The target is a tRNA CCA-pyrophosphorylase from Methanosarcinales, possibly a single domain of it: MIETILISARTIDQGATLEEKTSQAYFDAAAYCELNESNLAALGLSVGENARVTTPHGTVVVPVKIDDRLPDDISFIPMGPWSNAVLDPDTCGCGMPGFKGVPAKIEPTTDSVLGMKELMATYKE

The starting design is a 66-residue minibinder: QSLIERYKIALKKYASKRMYKELVKNVDEIVKKNPNYSEEELIELLFMEQSDYFPGVKYVFKEVYN

All structures and outcomes here are computed predictions rather than laboratory measurements.

The binder rests mainly on its third and fourth helices. On helix 3, M48 lies against target K21, T22, M116 and M120, while E49 and D52 form salt bridges with target K21. Binder S51 meets target G80 and P81, and the following loop reaches target M79 and L87. On helix 4, F61 covers target M120, Y123 and K124. Each candidate mutates the incumbent, the best binder so far, and is compared with it.

What comes of G to S at position 56 with V to F at position 57?

The candidate ranks far worse. Loop residue S56 hydrogen-bonds to the backbone of target P89, and F57 on helix 4 makes a backbone hydrogen bond with target N84, but the binder shifts. Added bulk or lost glycine flexibility may be responsible.

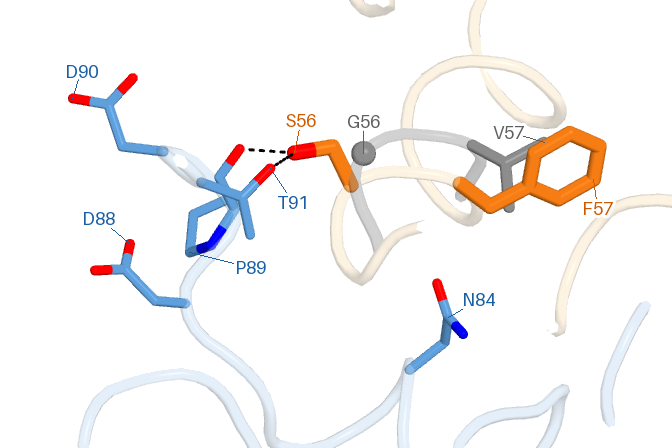
G to S at position 56 and V to F at position 57 (old gray, new orange), near target N84 and P89 (blue). Here and below, any dashes link polar atoms that lie close in one sampled model; the text goes by what most predictions agree on, which may be fewer bonds.

How does E to H at position 44 fare?

It ranks about the same and is not kept. Histidine still touches target M120 and replaces the salt bridge to target K124 with a hydrogen bond and packing, apparently an even trade.

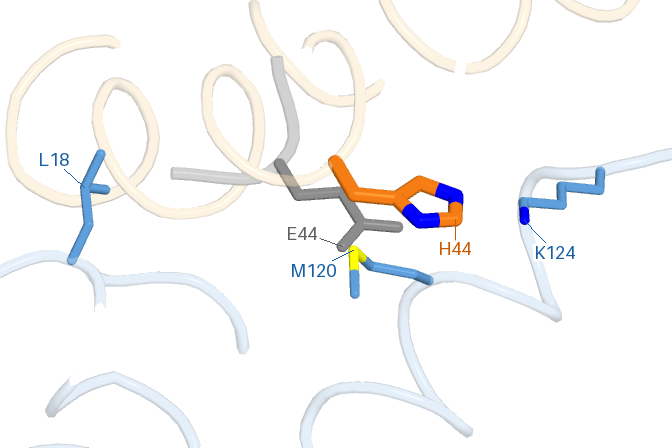
E to H at position 44, beside target M120 and K124.

What about F to W at position 47 with S to W at position 51?

This pair is predicted to bind far worse. W47 adds contacts with target M116 and L119, but W51 loses the backbone hydrogen bond to target G80. The binder moves, perhaps to accommodate the large rings.

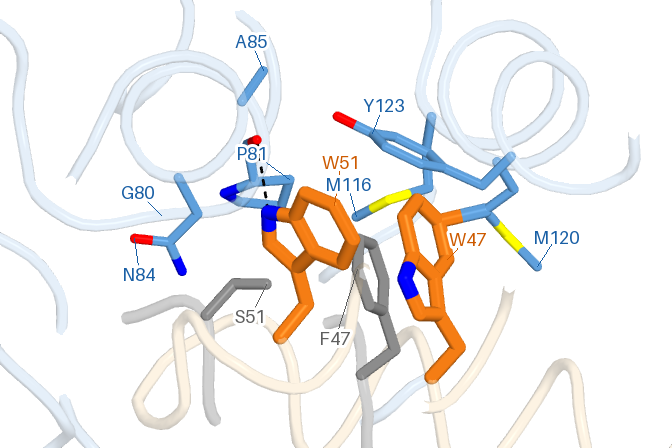
F to W at position 47 and S to W at position 51, near target G80 and M120.

What follows from S to D at position 16 with M to L at position 19?

The result is superior by the score and becomes the incumbent. Neither original residue holds a steady contact. Now L19 on helix 2 rests against target G93, and loop residue D16 grazes target G93 and C94. The wider footprint may explain the gain, though neither mutation is tested alone.

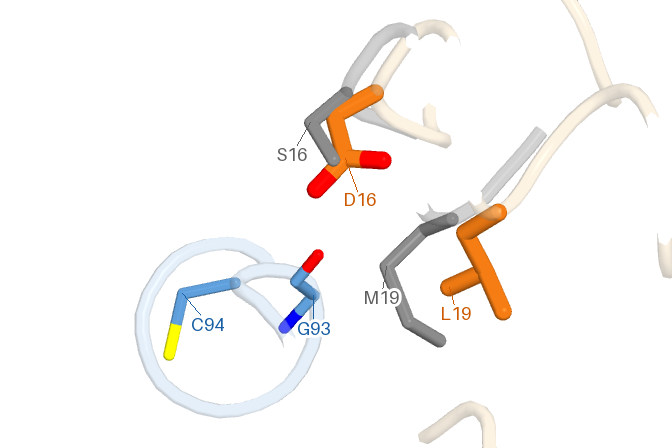
S to D at position 16 and M to L at position 19, near target G93 and C94.

What does F to A at position 61 do?

It is expected to reduce affinity sharply. The ring spans target M120, Y123 and K124, whereas alanine only brushes Y123, probably leaving a nonpolar patch uncovered.

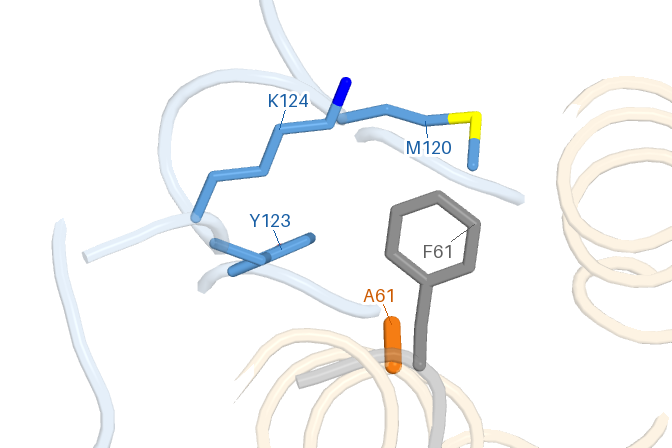
F to A at position 61, facing target M120, Y123 and K124.

And S to W at position 51 alone?

It ranks far worse. Tryptophan spreads over target Q14, M79, G80 and P81, but the backbone hydrogen bond to target N84 disappears, and binder D52 loses its bonds to target K21 and Y26. The site seems too tight for a large side chain.

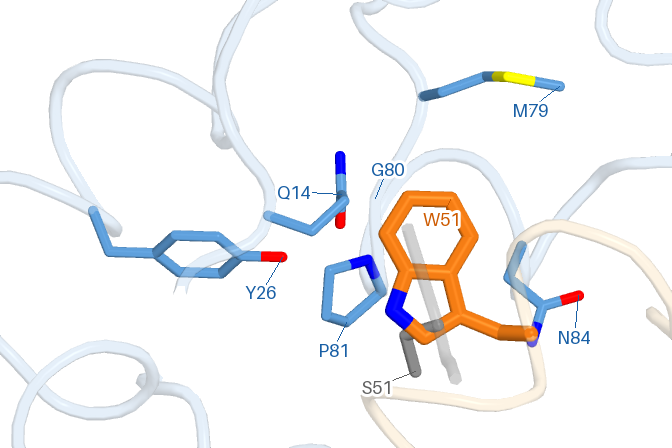
S to W at position 51, among target Q14, M79, G80 and P81.

Where does D to E at position 52 land?

It is roughly level with the incumbent, which stays. Both acids form salt bridges with target R10 and K21 and a hydrogen bond with target Y26, suggesting that the extra length is tolerated.

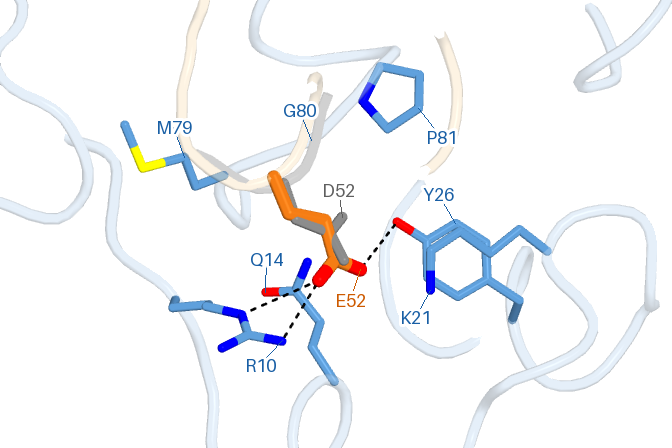
D to E at position 52, with target R10, K21 and Y26.

What happens with P to L at position 55?

This candidate is predicted to bind better and is carried forward. In the loop after helix 3, proline touches target N84 and C92, while leucine lies against target M79 and L87, plausibly a better hydrophobic match.

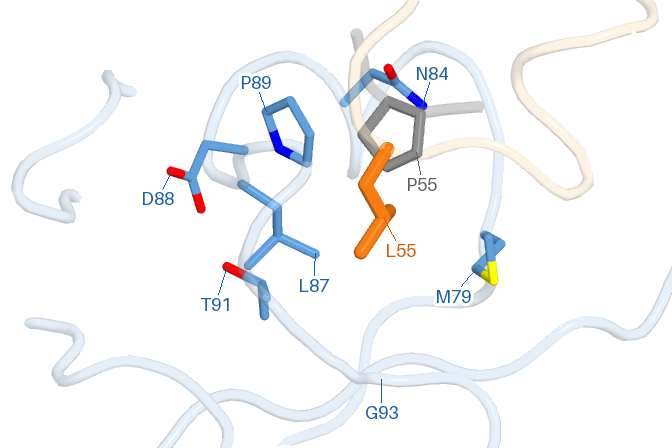
P to L at position 55, near target M79, N84 and L87.

How about Y to F at position 37 with L to T at position 55?

The ranking hardly moves, and neither is adopted here. Loop position 37 loses its contact with target L18. T55 gives up target M79 but keeps L87 and hydrogen-bonds to the backbone of target D88 and P89, so gains and losses may cancel.

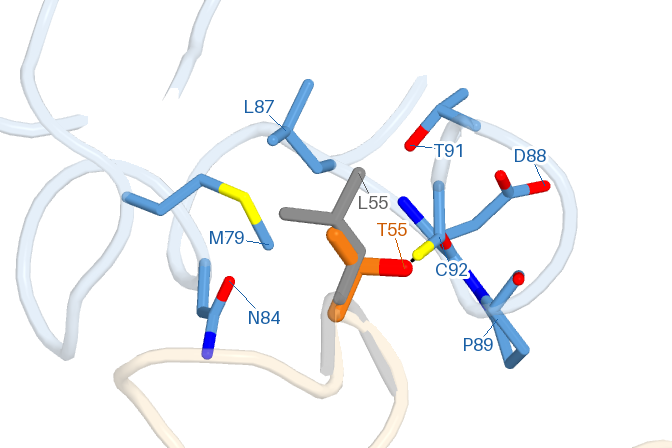
L to T at position 55, beside target L87, D88 and P89.

What is the effect of E to Y at position 49?

The mutant is inferior by the score. Tyrosine still touches target K21 and finds the backbone of target E19, but this apparently cannot replace glutamate's salt bridge to K21 and hydrogen bond to the backbone of target G15.

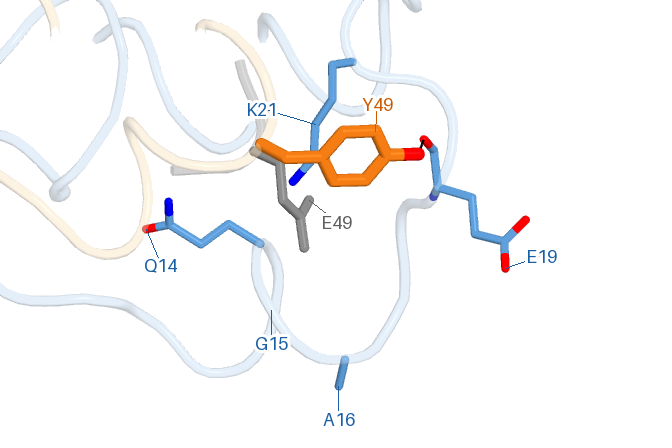
E to Y at position 49, with target G15, E19 and K21.

How does K to E at position 33 compare?

It ranks worse. This helix 2 lysine only skims target G15, and glutamate makes no lasting contact. Such slight contact does not explain the drop.

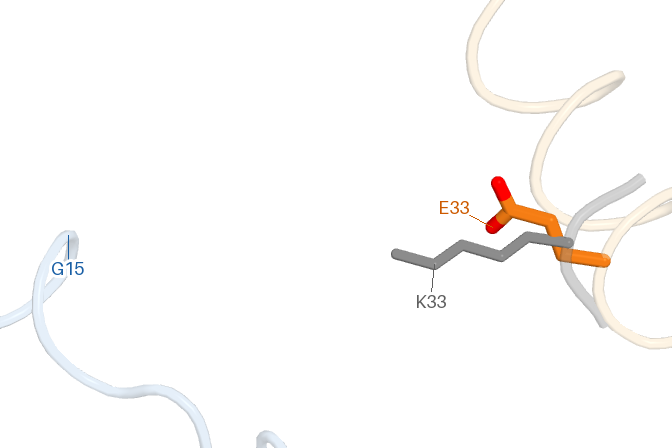
K to E at position 33, near target G15.

What results from M to R at position 48?

Predicted binding is far worse, and the binder cannot be placed reliably. Methionine nestles among target K21, T22 and M116, where arginine would presumably bury a positive charge beside a lysine.

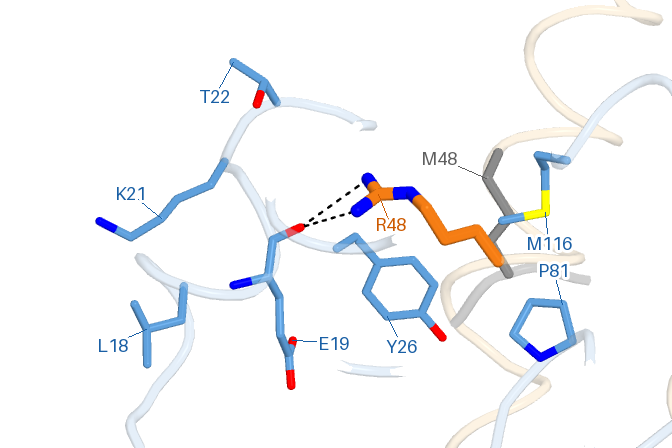
M to R at position 48, among target K21, T22 and M116.

What of V to I at position 24, S to A at position 51, L to T at position 55 and Y to F at position 65?

Together they are expected to enhance affinity, and all are kept. A51 preserves serine's backbone hydrogen bonds to target G80 and N84, so the hydroxyl seems dispensable. T55 trades target M79 for C92, retains L87 and bonds to the backbone of target D88. F65 rests on target K124 as tyrosine does, and position 24 stays off the interface. No single mutation can take the credit.

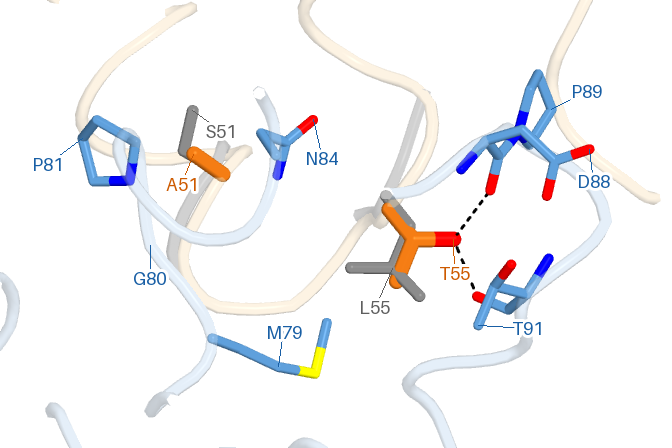
S to A at position 51 and L to T at position 55, near target G80, N84 and D88.

How do E to L at position 49 and F to N at position 54 fare together?

They rank far worse. Leucine touches target A16 and K21 but cannot make glutamate's salt bridge or its hydrogen bonds to the backbone of target G15 and A16. Loop position 54 loses its backbone hydrogen bond to target N84. Either loss could matter.

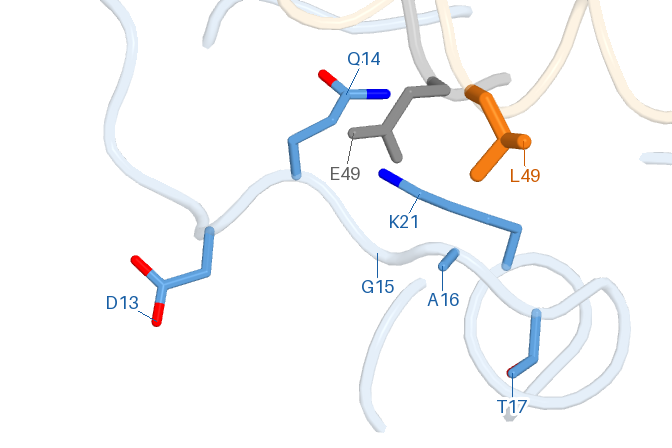
E to L at position 49, beside target G15, A16 and K21.

And E to L at position 49 with D to N at position 52?

This candidate is greatly inferior by the score, with no dependable placement on the target. Both acids that pair with target K21 become neutral, which probably removes an electrostatic anchor.

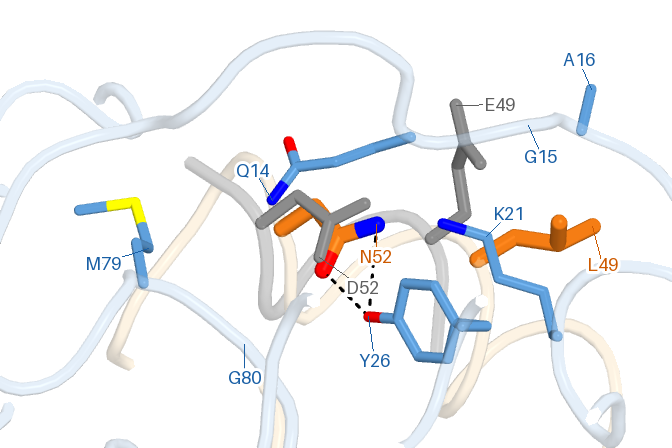
E to L at position 49 and D to N at position 52, around target K21 and Y26.

What about E to Q at position 49, G to E at position 56, K to W at position 62 and N to S at position 66?

The set is expected to reduce affinity greatly, and its binding mode is uncertain. It removes a charge partner of target K21, puts an acid near target D88 and replaces a lysine lying on target Y123. These effects cannot be separated from each other or from the change at the binder's end.

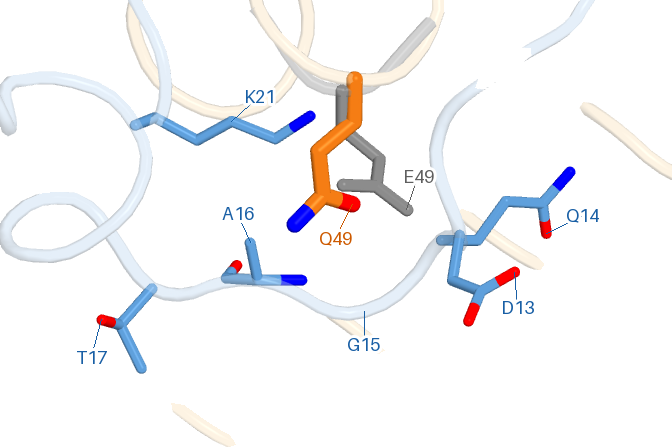
E to Q at position 49, overlaid on the incumbent's pose, near target G15, A16 and K21.

What does N to Y at position 66 bring?

It ranks far worse, and no trustworthy complex emerges. The terminal asparagine only grazes target Y123, K124 and E125, so its contacts leave the large drop unexplained.

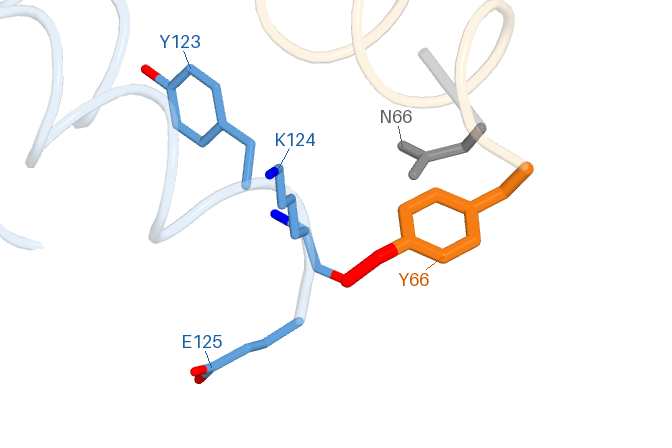
N to Y at position 66, near target Y123, K124 and E125.

Where do L to Y at position 45 and F to Q at position 65 lead?

The pair is predicted to bind far worse. Y45 keeps contact with target T17 and L18 and adds a hydrogen bond to the backbone of target A16, while Q65 still meets target K124. Binder Y14 and E41 lose touch with target P89 and L18, respectively, but the cause remains unclear.

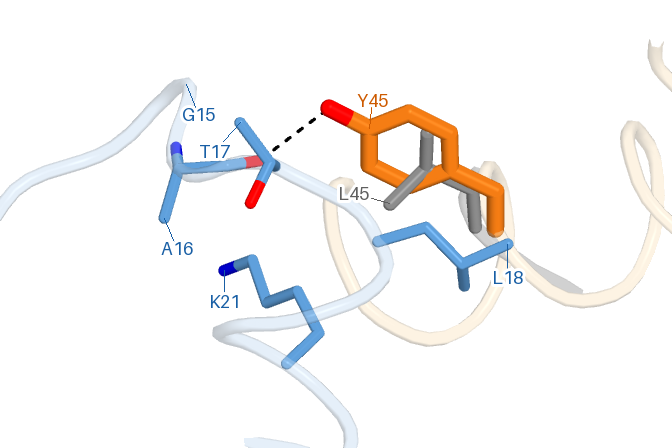
L to Y at position 45, beside target A16, T17 and L18.

Which design is best overall?

It carries D16, L19, I24, A51, T55 and F65, and ranks far better than the start: QSLIERYKIALKKYADKRLYKELIKNVDEIVKKNPNYSEEELIELLFMEQADYFTGVKYVFKEVFN

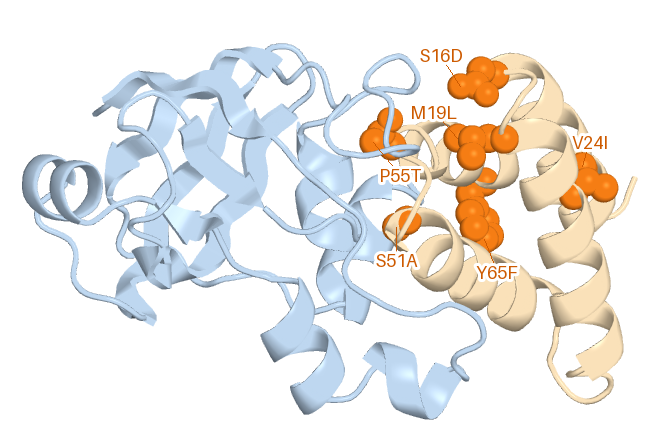
The final complex, with the target pale blue, the binder pale orange and mutated side chains as orange spheres.

What does this target want from a binder?

The predictions favor acids at binder positions 49 and 52 around target K21, with glutamate at 49 and either acid at 52. They favor hydrophobic cover from binder F47, M48 and F61 over the target helix bearing M116, M120 and Y123. Position 51 suits alanine or serine, which lets the backbone approach target G80, and position 55 suits leucine or threonine against target L87. Binder D16 and L19 are favored as a pair near target G93 and C94.

The predictions argue against arginine at 48, tryptophan at 51, alanine at 61 and, for unclear reasons, glutamate at 33 and tyrosine at 66. Every candidate that replaces binder E49 or G56 also ranks lower, although G56 never changes alone.